Researcher: The target is a bacterial polyketide cyclase: MTMLALGAATLLLASAFGASAHAQSLTPQQARAIVAPLYDALNEPLKKDVSALLASAANADYRSCSTNQDCLGREELAGQFKVFGTIIPDLHWTIKDIWTSGNRIVVRGEASGTPVQPLFGVRPTGKSFRTISIDMFTVRNGKLASAYHVENWAAAMQQIGQ

The starting binder is a nanobody: QVQLVESGGGLVQAGGSLRLSCAASGYTSSIYFIGWYRQAPGKERELVAGIFSDNGNTYYADSVKGRFTISRDNAKNTVYLQMNSLKPEDTAVYYCAAFTSDNRGYRYWGQGTQVTVSS

Computed backbone of the complex, before any changes:
Amino acid sequence: MTMLALGAATLLLASAFGASAHAQSLTPQQARAIVAPLYDALNEPLKKDVSALLASAANADYRSCSTNQDCLGREELAGQFKVFGTIIPDLHWTIKDIWTSGNRIVVRGEASGTPVQPLFGVRPTGKSFRTISIDMFTVRNGKLASAYHVENWAAAMQQIGQ
Amino acid sequence: QVQLVESGGGLVQAGGSLRLSCAASGYTSSIYFIGWYRQAPGKERELVAGIFSDNGNTYYADSVKGRFTISRDNAKNTVYLQMNSLKPEDTAVYYCAAFTSDNRGYRYWGQGTQVTVSS
């Protein structure tokens, strides 16, 4: 009984077969590369081509949902980012942590800036905010397909003088 | 509860003008921003102009700067979009949307009004 027969039958082929059989789950590094253009668009949006950045990150049928019912398509979201850039010209939105599970990405982020227009109806005071965000994405064909997200805007509004 | 009704759409020749109206009703004191969006056939809806209720400051997309003017009549709870020097590429359904302080991230939409610019 030769080691060659067992070596070939030791499923080294099955190991290669198993590795090639299914798409791998996203790594945090892959997930960061996928979401990065979206967060780049949120950093000083008025200085960016927001539509192009979103198109590089997200599928054409992407939906971003700020509630379980209220969702924006990709171009509508680009407009929302531009409104935020008008309200908060120095807006920064940084990735603090990324978790992945299969085709899902969860990003814990931090938004900060100094509003010069009403933010959710709160008049500018010259004060800055810094608040948490959580974004839950799905991925399809290497791009974002959907998001559900929350931000602690109540804390932000309290910081700027509510 | 905010309701929005658009009006003023129609057919116009290139180079012409139209004025759109967005009449708001219900809990209008919660509105902090009204935006005009448009959706051309086969395209996603895009923001073209907006106005902040508190200070009257405006936003314009590059494609409409210098041609479109947004304004507000607070007594009538109505926002206007004056569209001048219209081009065939401005052909779209125009919607207004209200952003409110009491429901962060939720938008109230009108039904839309058709604008058609013939060459």

How does it sit?

Modeller: Structures and binding effects here are all computed, not measured. Numbering is sequential along each chain, not antibody-style. In CDR1, Y32 lies against target F120 and G121, and F33 against V83. CDR2 covers target K82, T86, I87 and the loop around Q117, while CDR3 reaches W153 and the S66 loop. Framework R45 forms a salt bridge with target E76.

Researcher: The first step combines binder replacements Y32W and Y106D. Y32 touches target F120 and G121, and Y106, in CDR3, rests on D70. What happens?

Modeller: Predicted binding is improved, and both enter the running best. W32 additionally reaches target I87, plausibly because its larger ring covers more nonpolar surface. D106 hydrogen-bonds to T67 but sits near the like-charged D70. This step alone cannot apportion credit.

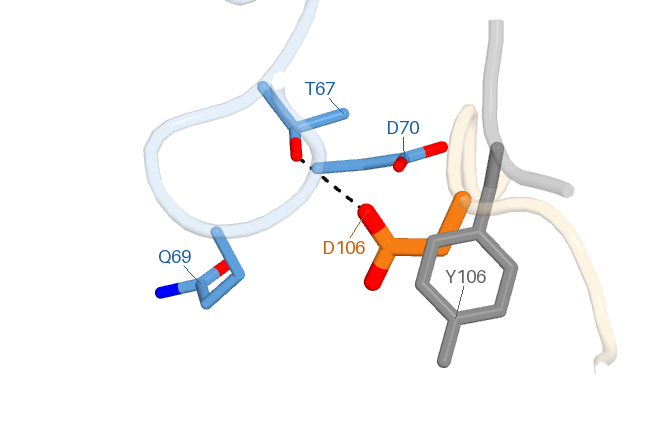
Y106D beside target T67, Q69 and D70, with the old side chain gray, the new one orange and the target's residues blue. Dashes in these pictures mark polar contacts in a single prediction; the description keeps to bonds found in a majority of the models.

Researcher: Next come N55S and N103M. N55, in CDR2, hydrogen-bonds to target Q117; N103, in CDR3, has no steady contact.

Modeller: Predicted binding is far weaker, so neither stays. The variant has no reliable placement on the target. Serine may be too short to reach Q117, but methionine could also be responsible.

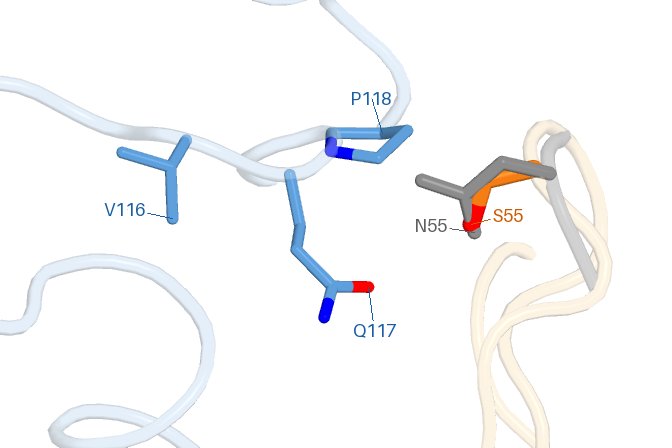
N55S with target V116, Q117 and P118.

Researcher: What about W32Y alone? The tryptophan lies against target I87, F120 and G121.

Modeller: Predicted affinity decreases, and W32 remains. Tyrosine loses I87, and elsewhere binder N57 and R107 lose hydrogen bonds. This isolates a benefit from tryptophan, probably its wider reach.

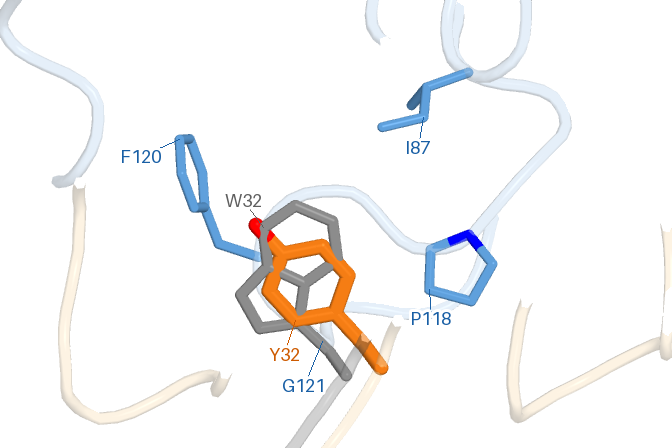
W32Y with target I87, P118, F120 and G121.

Researcher: And F52I, in CDR2, where the ring meets target T86, I87 and Q117?

Modeller: The predicted effect is strongly positive, and I52 joins the running best. It gives up T86, keeps I87 and Q117, and gains P118, which binder N55 now touches too. The branched chain may let CDR2 settle closer to that loop.

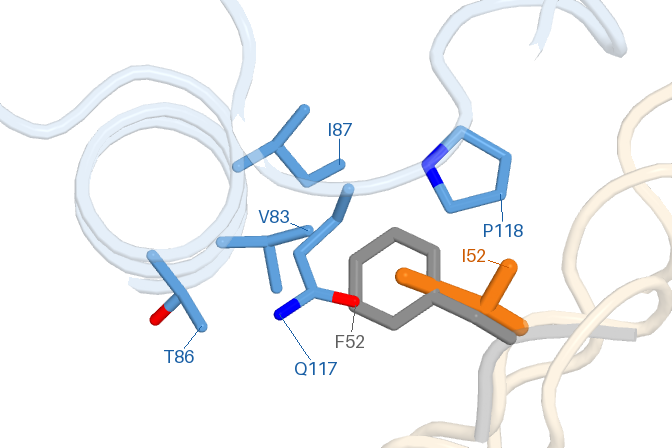
F52I with target V83, T86, I87, Q117 and P118.

Researcher: D54, also in CDR2, touches target P118 and forms a salt bridge with R123. How does D54L fare?

Modeller: Predicted binding is greatly reduced, so aspartate stays. No dependable pose emerges. Leucine cannot pair with arginine's positive charge, which is the likely cost.

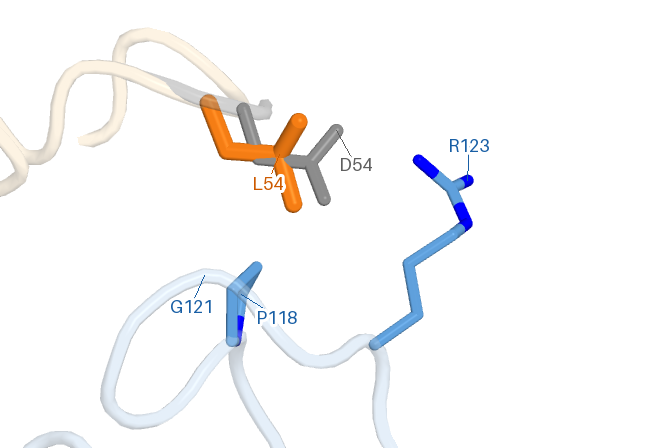
D54L with target P118, G121 and R123.

Researcher: Now F33L with Y59I. F33 sits on target V83, and Y59, in CDR2, on K82 and V83.

Modeller: Predicted affinity decreases sharply, and both are dropped. L33 only grazes V83, while I59 trades K82 for T86. Binder I52 also loses I87, and R104 loses F120. Removing both rings may leave this helix poorly covered, though either replacement could dominate.

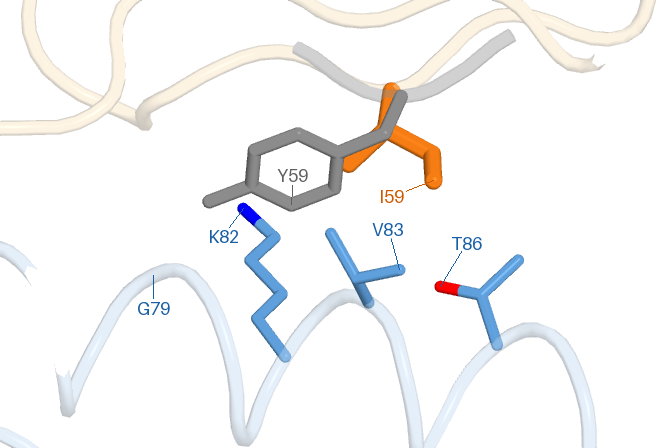
Y59I with target G79, K82, V83 and T86.

Researcher: In CDR3, R104 lies against target F120 and W153, and D106 hydrogen-bonds to T67 near D70. What do R104Y and D106R do?

Modeller: Predicted binding is stronger, and the running best takes both. Y104 keeps those aromatic partners and adds A154 and M157, a nonpolar patch that should suit a ring. R106 makes little contact but removes the like-charge pairing with D70. Binder R107 gains hydrogen bonds to S66 and Q80. Either replacement, or both, could explain the gain.

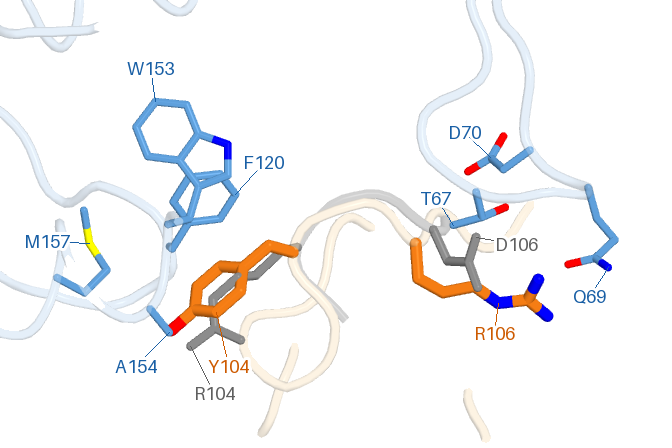
R104Y and D106R with target T67, D70, F120, W153, A154 and M157.

Researcher: How about D54E, at the residue that meets target P118 and R123?

Modeller: Predicted binding is essentially unchanged, so D54 is retained. Glutamate preserves the packing and the salt bridge, suggesting that charge matters more here than exact length.

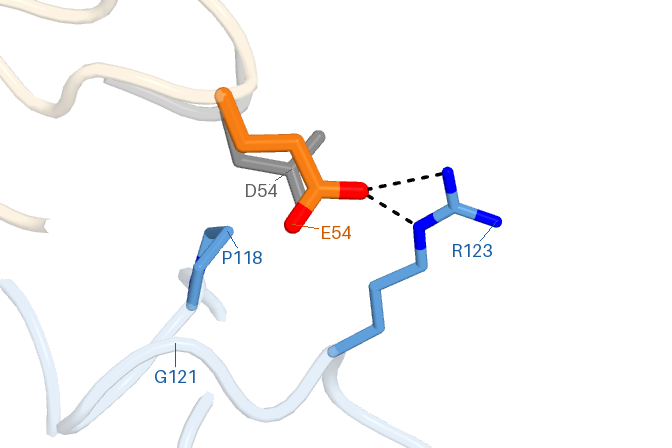
D54E with target P118, G121 and R123.

Researcher: And Y59F, where tyrosine touches target K82 and V83?

Modeller: The predicted effect is about neutral, and the running best keeps Y59. Phenylalanine holds V83 and exchanges K82 for T86, so the hydroxyl seems dispensable. Isoleucine makes that same exchange, so losing K82 is unlikely to explain the earlier drop.

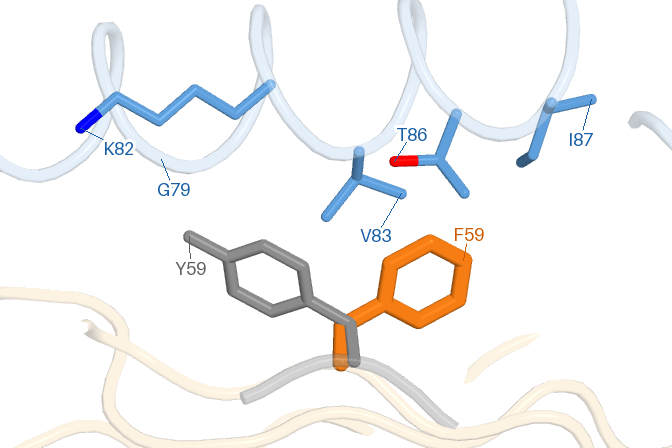
Y59F with target K82, V83, T86 and I87.

Researcher: N57, in CDR2, both packs against target Q117 and hydrogen-bonds to it. What does N57V do?

Modeller: Predicted affinity holds roughly level, and N57 stays. Valine still touches Q117 without the hydrogen bond, so that bond apparently adds little, or packing compensates.

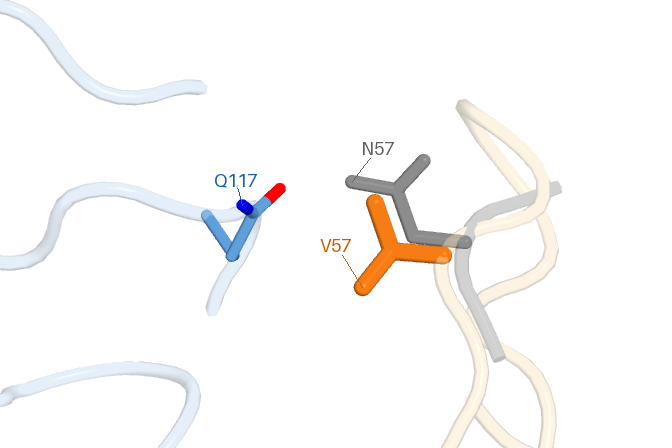
N57V with target Q117.

Researcher: Take W32K with N55M. W32 now contacts target I87, L119, F120 and G121; N55 bonds to Q117 and touches P118.

Modeller: The predicted effect is strongly negative, and neither carries forward. The pose becomes uncertain. Lysine would bring charge to a nonpolar patch, and methionine lacks asparagine's hydrogen-bonding amide; either could be costly.

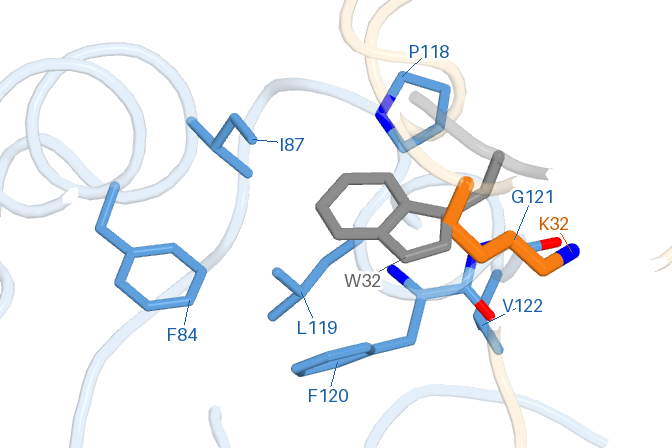
W32K, laid onto the earlier design's pose, with target I87, L119, F120 and G121.

Researcher: What of I52V? Isoleucine meets target I87, Q117 and P118.

Modeller: Predicted binding is much weaker, so I52 remains. Valine, one carbon smaller, retains only P118. With phenylalanine also faring worse than isoleucine, this site seems to demand a particular size and shape.

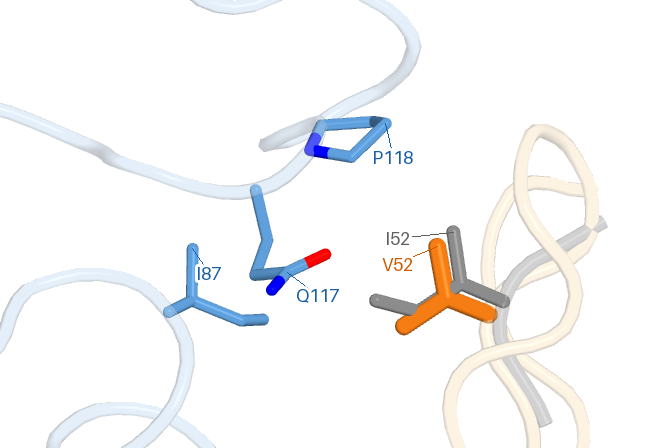
I52V with target I87, Q117 and P118.

Researcher: Then W32L with Y104V. W32 covers target I87 and L119 through G121, while Y104 covers F120, W153, A154 and M157.

Modeller: Predicted affinity decreases steeply, and both rings are kept. The variant finds no convincing pose. Smaller aliphatic chains probably cannot cover the surface around F120, although their separate costs are unknown.

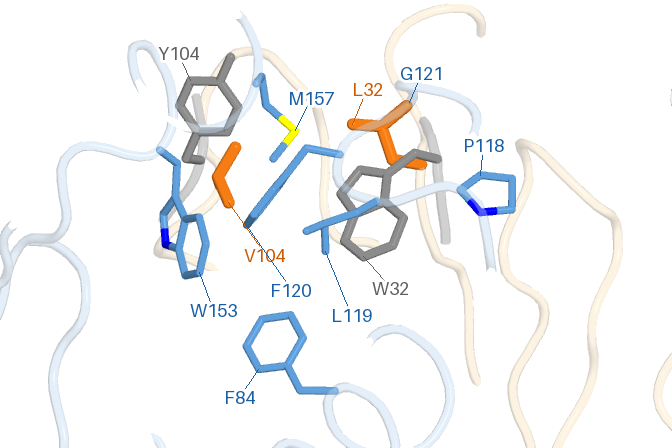
W32L and Y104V, laid onto the earlier design's pose, with target L119, F120, G121, W153 and M157.

Researcher: How do F33Y and N55T fare? F33 touches target V83, and N55 touches P118 while bonding to Q117.

Modeller: Predicted binding is reduced, leaving the running best as it is. Y33 keeps V83 and T55 keeps P118, but the Q117 bond disappears, as does binder R107's bond to Q80. Every N55 replacement so far accompanies a drop, which hints that its amide matters, but each comes with another change.

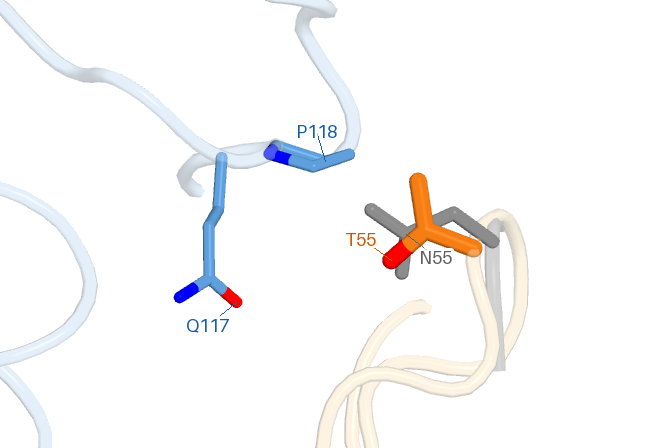
N55T with target Q117 and P118.

Researcher: And D54Y with N57L? D54 meets target P118 and pairs with R123; N57 bonds to Q117.

Modeller: The predicted effect is heavily negative, and both are discarded. The new side chains still pack there, but without the salt bridge or hydrogen bond. Binder F99 gains target Q80, while W32, N55 and R107 lose contacts. Since valine is tolerated at 57 and leucine is costly at 54, the missing charge is the likelier cause.

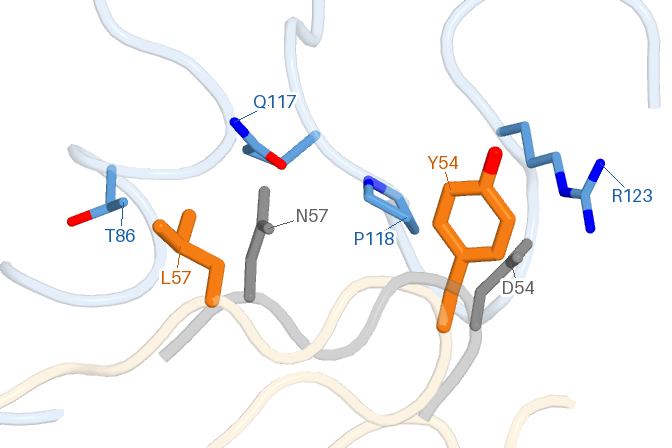
D54Y and N57L with target T86, Q117, P118 and R123.

Researcher: Which design comes out best overall?

Modeller: The one from step seven, carrying Y32W, F52I, R104Y and Y106R relative to the start. Its predicted binding is far stronger, with a confidently modelled interface.

Its sequence is: QVQLVESGGGLVQAGGSLRLSCAASGYTSSIWFIGWYRQAPGKERELVAGIISDNGNTYYADSVKGRFTISRDNAKNTVYLQMNSLKPEDTAVYYCAAFTSDNYGRRYWGQGTQVTVSS

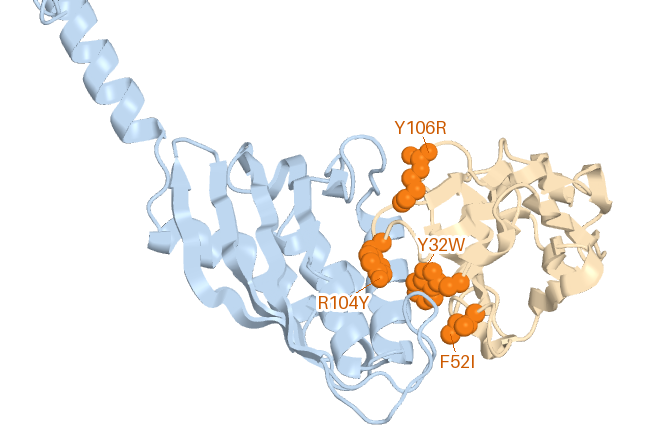
The final complex, target pale blue and binder pale orange, with side chains that differ from the start as orange spheres.

Researcher: So what does this target want from a binder?

Modeller: The predictions favor close packing on target I87 and the loop from Q117 to G121, with tryptophan at binder position 32 and isoleucine at 52. They also favor an acidic residue at 54, facing R123.

Paired replacements give less certain support for tyrosine at 104 against W153 and M157, phenylalanine at 33 on V83, and asparagine at 55 bonding to Q117. Binder R45 at target E76 and R107 near D70 supply further contacts, though neither is varied. Position 57 tolerates valine, and 59 phenylalanine.

The predictions argue against removing the negative charge at 54, making 52 smaller or bulkier, and shrinking the rings around F120.